User: The target is a Colicin E3-like ribonuclease domain-containing protein from Bacillaceae.

Target sequence: MPPAERVATVRSKAQEVAKNAGLVKDSKLSKINGRDVYKDPKTGDLYSVDTQHGRFEKTNSKGKHQGEVDFDFMPTKPADASGGHNLKVK

Starting nanobody: EVQLVESGGGVVQPGRSLRLSCAASGFTLSLTDMSWVRQAPGKGLEWIGDIFTTGSTIYNPSLKSLVTISRDDSTNTLYLQMNSLRAEDTAIYYCAKMGDGPRGYYDLWGKGTLVTVSS

Predicted complex (target, then binder):
Amino acid sequence: MPPAERVATVRSKAQEVAKNAGLVKDSKLSKINGRDVYKDPKTGDLYSVDTQHGRFEKTNSKGKHQGEVDFDFMPTKPADASGGHNLKVK
Amino acid sequence: EVQLVESGGGVVQPGRSLRLSCAASGFTLSLTDMSWVRQAPGKGLEWIGDIFTTGSTIYNPSLKSLVTISRDDSTNTLYLQMNSLRAEDTAIYYCAKMGDGPRGYYDLWGKGTLVTVSS
């Protein structure tokens, strides 16, 4: 079991990193997807938080997976074309 | 055979520093997200910090100024540097490998190394 302070710290760090990068939390998409989702207002790209691994899953504005990045925005995984990592954007 | 072995624990005086090691075998550390966690006598687990595959780190805010996590990819070894040790830092220290599934965050643990901070 992960310590509760880790989950809270990961979510708080994601919020700080997102704010510093000019991303804005999208409350509707966060509720739809059951996780924190941040949006780049310039590109429409979406960044959802993976609290287990402490990183973002990146998608385009239509929710198609574009890869993973860590909290320094360094790539950790490439785009998954299977659709398994897409976000719901309704 | 996949395992993690912590070392470097022992008895240290308050105010001193200590560096713990975590030797990994059977998998590559640089491809895996890793954590340091500790458990003081009679208490629950306390998360210290993570190092991610890219080398980025994140720390428990209550410990952030006292600890540093690093990794040596050539020796497949994870480190925890602890400074300004206090009696409340007495604990068994574990390194842990993060899992990929929803079942749990950690799918491999070392057996721990005991650090006792005593005057």

Reply: Every structure and effect here is computed rather than measured, with outcomes resting on how a model rates the predicted interface.

User: What do D33R in the binder's CDR1 and M98L in its CDR3 do?

Reply: The starting design has no reliable placement on the target, so the old contacts are unknown. This candidate scores below it and is not reliably placed either.

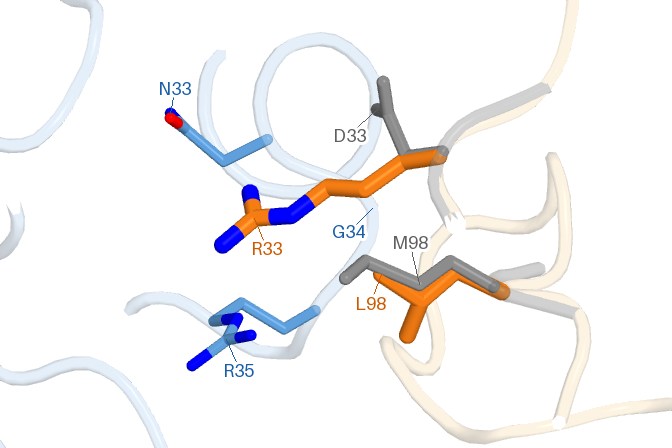
D33R and M98L near target N33, G34 and R35, with the old binder laid onto the new pose; old side chains are gray, new ones orange and target residues blue. Dashes in these pictures mark polar contacts in a single prediction; only those that persist from model to model count as bonds in the text.

User: What about F52H in CDR2, with G99A, P102Q and G104Q in CDR3?

Reply: The set is predicted to be damaging. The binding geometry is uncertain before and after, so contacts cannot say why.

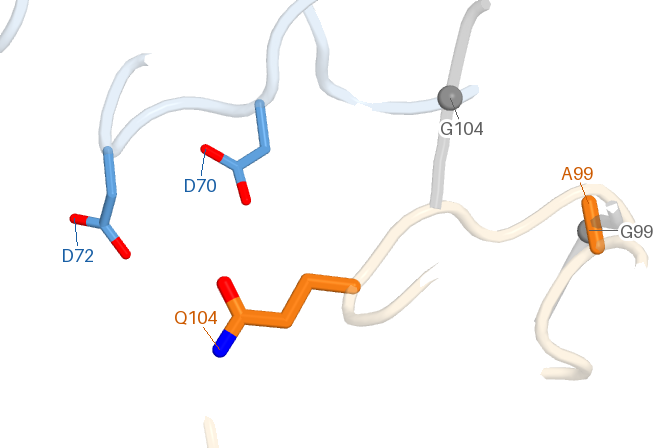
G104Q and G99A near target D70 and D72, with the old binder laid onto the new pose.

User: And T54V and Y59N in CDR2, with M98S and Y105T in CDR3?

Reply: This candidate comes out behind the start, again without a dependable pose to interpret.

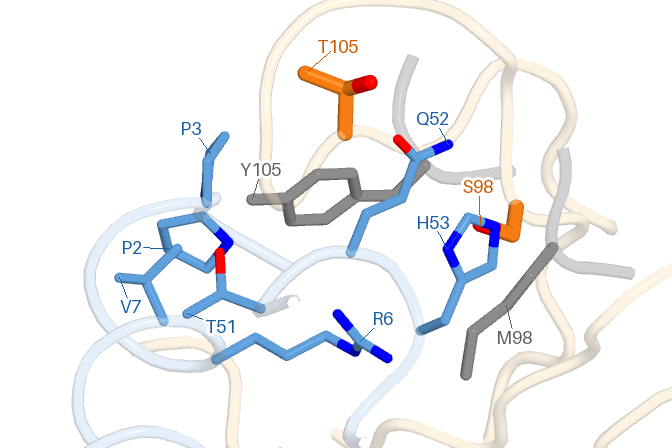
Y105T and M98S with target P2, R6, Q52 and H53.

User: Suppose only CDR3 changes, through G101N and Y105A.

Reply: Replacing the flexible glycine and the aromatic ring is predicted to weaken binding. Their partners remain unknown, and the start is still the working design.

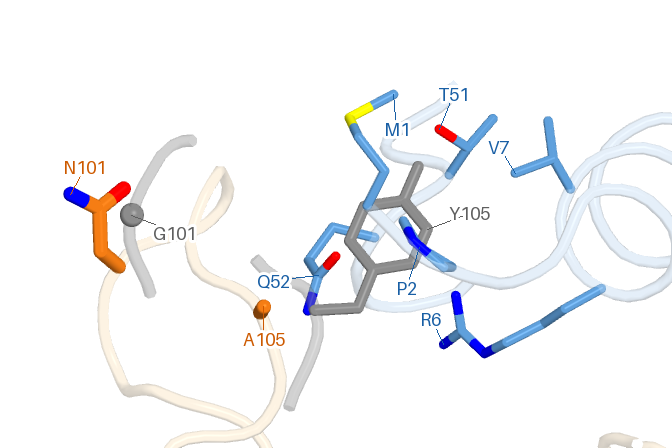
Y105A and G101N with target P2, R6 and Q52.

User: How about I58L in CDR2 with M98I in CDR3?

Reply: This pair scores far above the start and becomes the working design. The binder now has a confident pose: L58 rests against T9, V10 and K13 on a target helix, and I98 against target loop residue Q52. Leucine branches farther from the backbone than isoleucine and may fit the helix's nonpolar surface better, though the credit belongs to the pair.

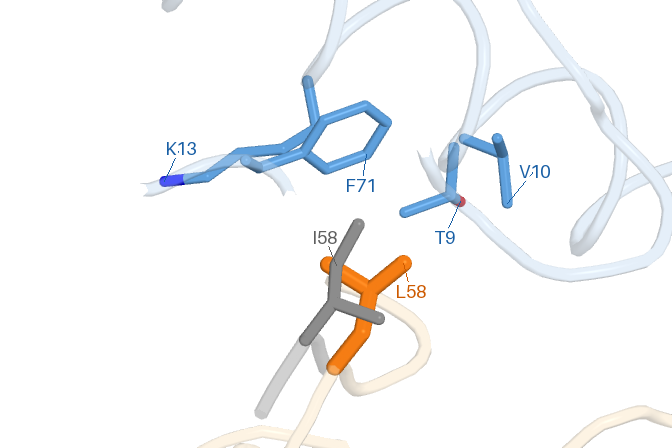
I58L with target T9, V10, K13 and F71.

User: What does D33N do alone?

Reply: Binder D33 forms a hydrogen bond with target H53 and a salt bridge with target R55. The substitution is predicted to be very damaging. N33 only grazes H53 and loses the bridge. Since asparagine is about the same size but neutral, the negative charge probably matters.

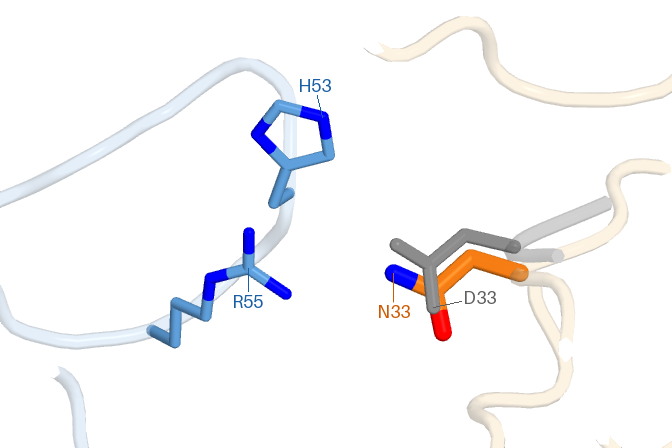
D33N with target H53 and R55.

User: What about G99W and Y105F in CDR3?

Reply: The backbone of G99 hydrogen-bonds to target Q52, while Y105 lies against target P2, R6 and Q52. The candidate comes out far behind. W99 adds a backbone bond to target H53 and F105 reaches target M1, but binder D33 loses its bond to H53 and I98 its packing against Q52. The bulky tryptophan may displace its neighbors, though it is not tested alone.

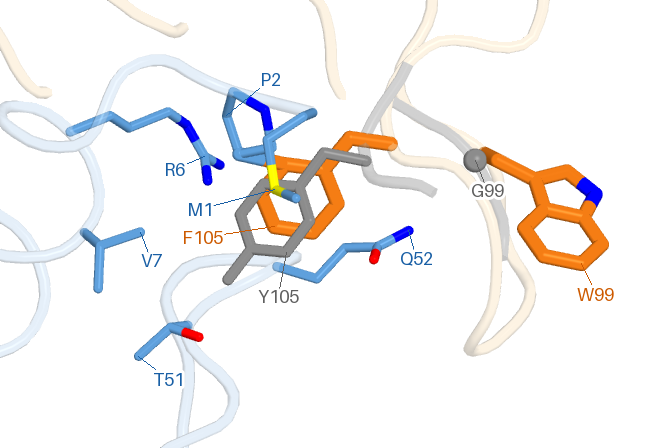
Y105F and G99W with target M1, P2, R6 and Q52.

User: And S35T in CDR1, L58Y in CDR2, and G104S and Y106L in CDR3?

Reply: L58 sits on the target helix. The others touch the target only lightly: S35 at R6, G104 at Q52, and Y106 at P3 and R6. Together the substitutions score far below the working design, and the pose becomes uncertain. Tyrosine may be too large for the leucine's site, but any of the four could contribute.

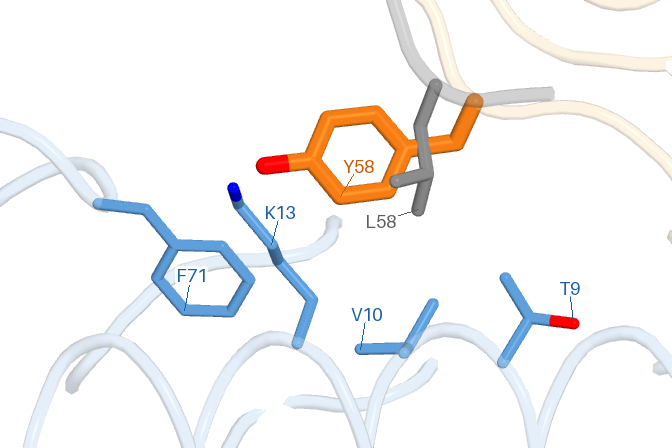
L58Y with target T9, V10, K13 and F71.

User: How do Y59T and I98Q fare?

Reply: Y59 in CDR2 skims target T9, and I98 in CDR3 leans on target Q52. The pair is predicted to weaken binding greatly. T59 still skims T9, while Q98 only brushes R6 and Q52. Binder S56 gains hydrogen bonds to target D70 and D72, and binder P61 meets T9, but the bonds from D33 to target H53 and from G99 to Q52 disappear. The gains apparently do not make up for loosening the hold on that loop.

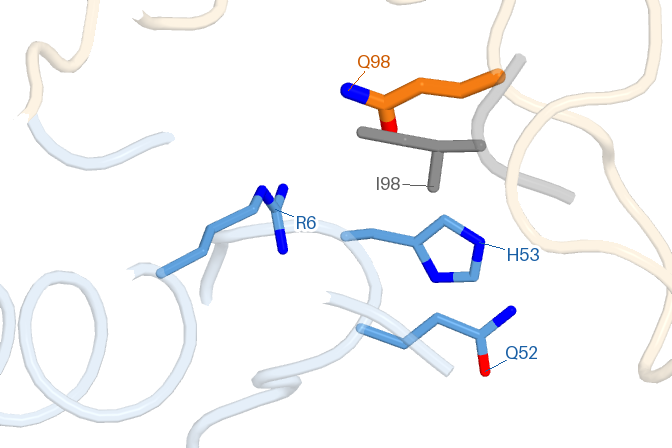
I98Q with target R6, Q52 and H53.

User: What about D33Q and S35Y in CDR1, with I98D and D100N in CDR3?

Reply: D33 engages target H53 and R55, S35 grazes R6, I98 contacts Q52, and D100 hydrogen-bonds to H53. This candidate comes out far behind, with no trustworthy pose. Removing two acidic groups while putting a charge at a packing position could be responsible, as could the added bulk at 35.

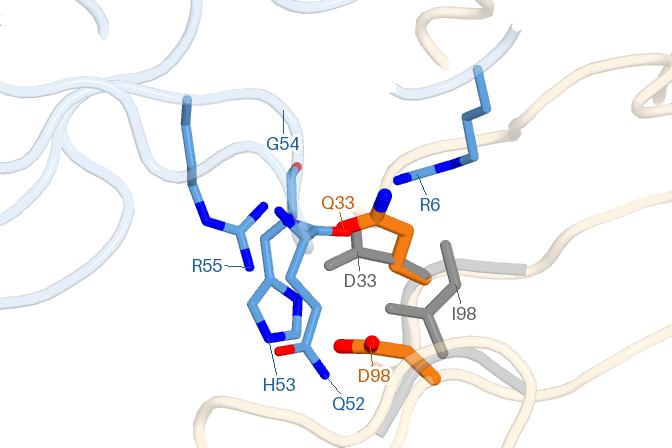
D33Q and I98D near target R6, Q52, H53 and R55, with the variant laid onto the earlier design's pose.

User: And D33E alone?

Reply: D33 has its hydrogen bond to target H53 and its bridge to R55. Lengthening it is predicted to be tolerated, with about the same result, so the working design keeps D33. E33 retains the salt bridge and rests against H53 without the hydrogen bond. Set beside D33N, this suggests that charge matters more than that bond.

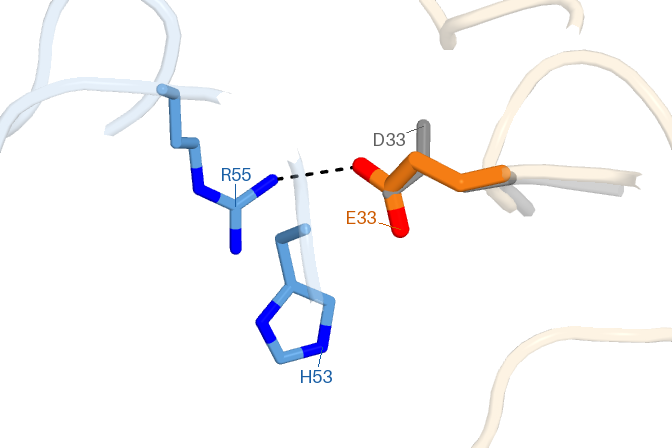
D33E with target H53 and R55.

User: What happens with L58W and Y105R?

Reply: L58 covers target T9, V10 and K13, and Y105 covers target P2, R6 and Q52. The pair is predicted to be severely damaging and leaves the binder without a clear placement. Tryptophan might crowd the helix, and arginine might repel R6, but the effects cannot be separated.

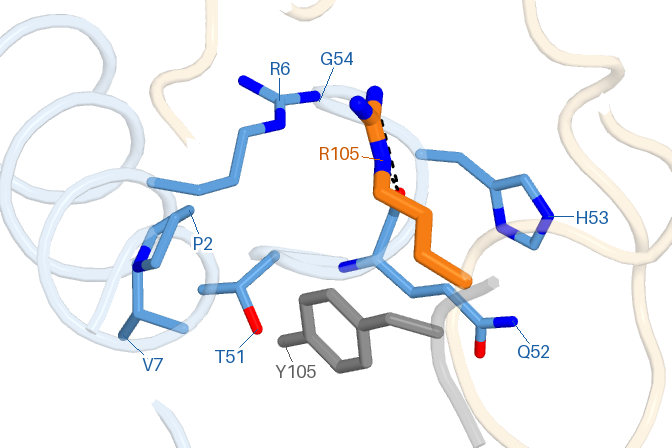
Y105R with target P2, R6, Q52 and H53.

User: How about G99N, G101E, G104T and Y105L, all in CDR3?

Reply: G99 bonds through its backbone to target Q52, G101 has no lasting contact, G104 brushes Q52, and Y105 lies against P2, R6 and Q52. The candidate comes out ahead, and all four enter the working design.

The N99 backbone bonds to target Q52 and H53, and the E101 backbone to Q52. T104 still only brushes Q52, while L105 packs against R6 and Q52. Binder D33 and D100 lose their earlier hydrogen bonds to H53, and I98 its packing on Q52. Replacing three glycines may steady the loop in a shape suited to backbone bonding, though no single substitution is isolated.

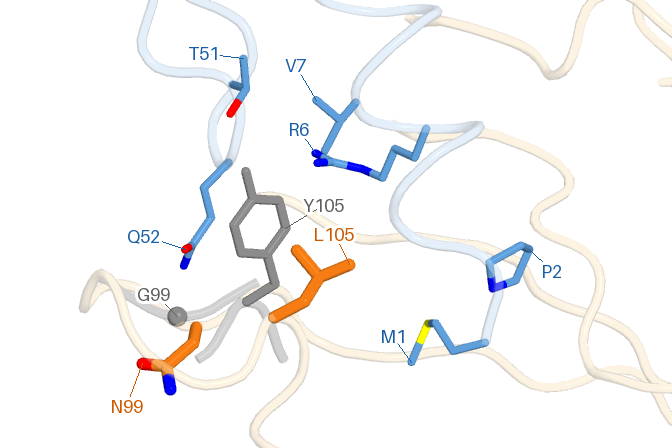
Y105L and G99N with target P2, R6 and Q52.

User: What does S56L in CDR2 do?

Reply: S56 has no consistent partner on the target. The substitution is predicted to strengthen binding and joins the working design. L56 reaches target F71, probably because a longer, nonpolar side chain can cover an aromatic ring that serine leaves exposed.

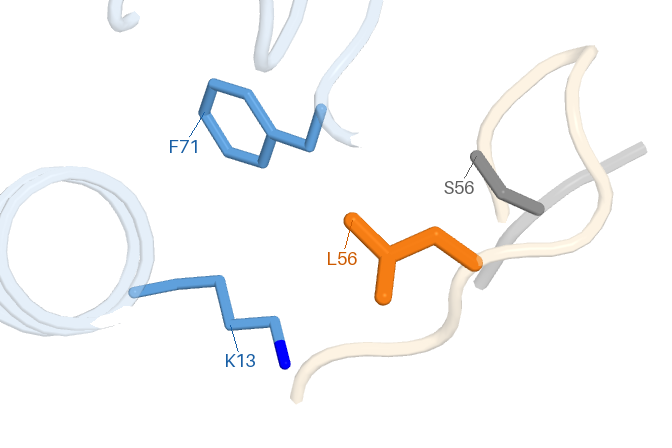
S56L with target K13 and F71.

User: And S35Q with I98Y?

Reply: S35 lightly touches target R6, and I98 now only skims R6, Q52 and H53. The candidate scores far below the working design and has no reliable pose. Both side chains grow, so crowding is plausible: light contact need not mean spare room.

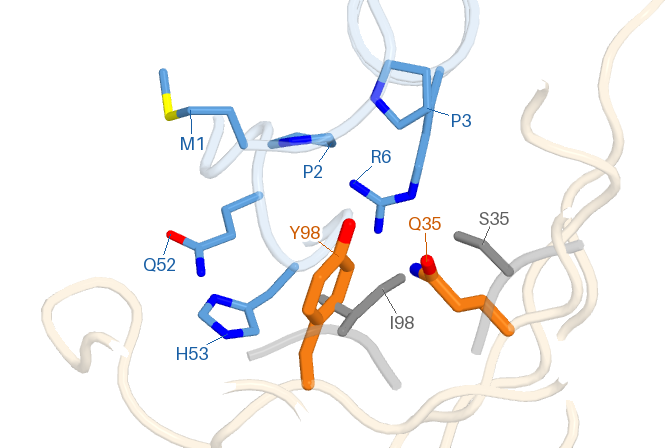
I98Y and S35Q with target P3, R6, Q52 and H53.

User: What about L58N and L105S?

Reply: L58 rests on target T9, V10 and K13, and L105 on target R6 and Q52. Replacing both is predicted to weaken binding sharply, and the placement becomes uncertain. These polar residues probably cannot supply the leucines' nonpolar packing, though either could account for most of the loss.

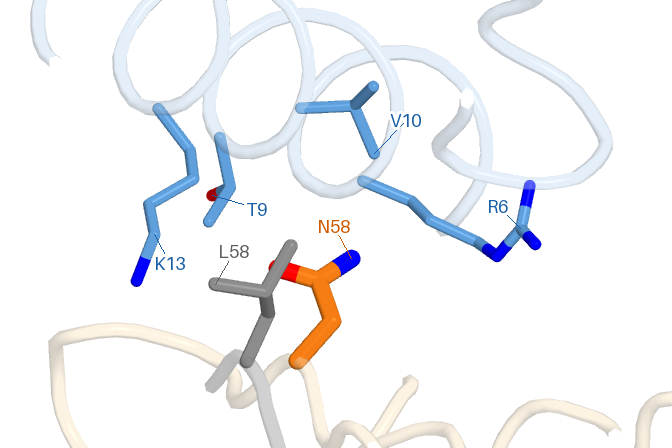
L58N with target R6, T9, V10 and K13.

User: How do L56S in CDR2 and R103Y in CDR3 fare?

Reply: L56 lies against target F71, while R103 grazes target Q52. This candidate comes out behind. S56 makes no lasting contact, and Y103 still only grazes Q52. Losing the F71 contact is the likely cause, mirroring the gain from S56L.

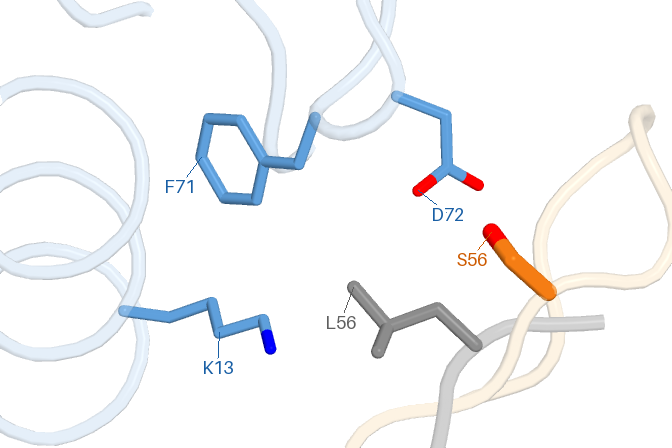
L56S with target K13, F71 and D72.

User: What about D33E with D50N in CDR2?

Reply: D33 by now only brushes target H53 and R55, whereas D50 packs against target R6 and forms a salt bridge with it. The pair is predicted to be very damaging. N50 hardly reaches R6, although E33 bridges to R55 and contacts H53, and binder L56 and I98 gain packing on target K13 and Q52, respectively. Because D33E is tolerated in an earlier design, the lost R6 bridge is the main suspect, but D50N is not tested alone.

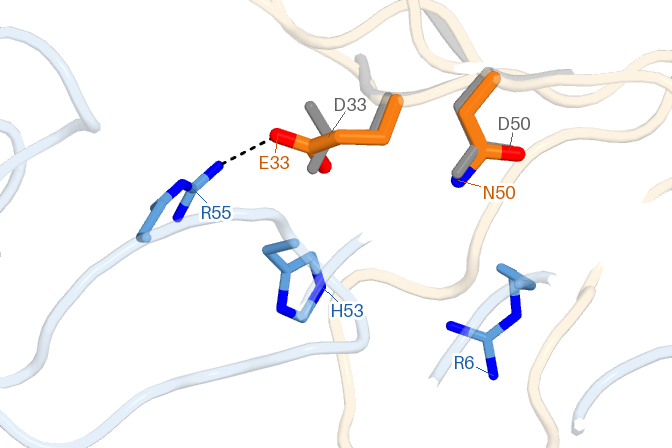
D33E and D50N with target R6, H53 and R55.

User: And S35W by itself?

Reply: S35 in CDR1 has just a glancing contact with target R6. The candidate scores far below the working design. W35 packs against target P2, P3 and R6, but binder L58 loses T9, E101 loses its backbone bond to Q52, and L105 loses R6. The large ring seems to make its contacts by pushing others apart.

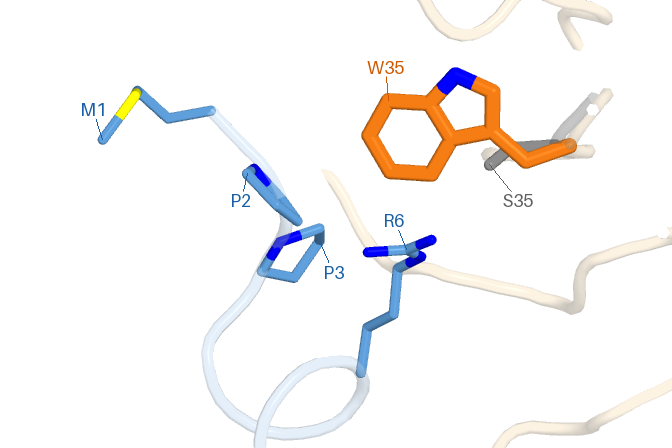
S35W with target M1, P2, P3 and R6.

User: Which design is best overall?

Reply: It is the working design carrying S56L, I58L, M98I, G99N, G101E, G104T and Y105L. It scores far above the start and has a confidently predicted interface.

Final sequence: EVQLVESGGGVVQPGRSLRLSCAASGFTLSLTDMSWVRQAPGKGLEWIGDIFTTGLTLYNPSLKSLVTISRDDSTNTLYLQMNSLRAEDTAIYYCAKINDEPRTLYDLWGKGTLVTVSS

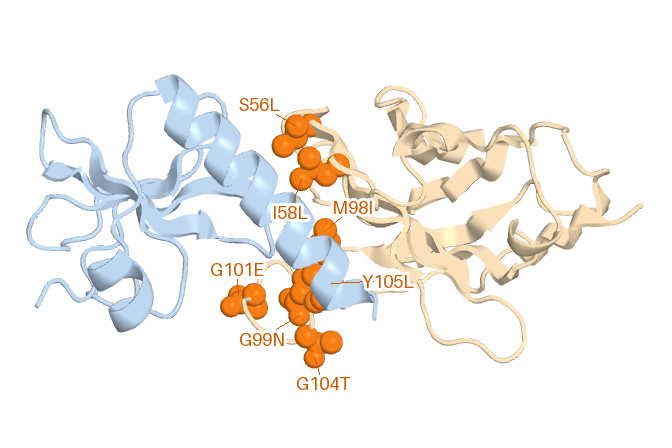
The whole final complex, with the target pale blue, the binder pale orange and side chains that differ from the start as orange spheres.

User: What does this target want from a binder?

Reply: The predictions favor medium-sized nonpolar side chains: binder L58 against target T9, V10 and K13, L56 against F71, and L105 against R6 and Q52. Of these, only L56 shows its benefit in isolation. Binder framework residue W47 adds packing on target E5, R6 and T9, while F52 meets H53 and G54, and T54 meets D70.

They also favor an acidic residue at binder 50, facing target R6, and, at least before CDR3 changes, one at 33, facing R55. Binder N99, D100 and E101 hold target Q52 and H53 through backbone hydrogen bonds, so loop shape may matter more there than side-chain identity.

The predictions argue against neutralizing the acids at 33 and 50 or placing bulk at 35. With less certainty, since the changes come in groups, they also disfavor aromatic or polar replacements at 58 and 98. A new contact is unlikely to help if it disrupts the fit along the target helix and the Q52 loop.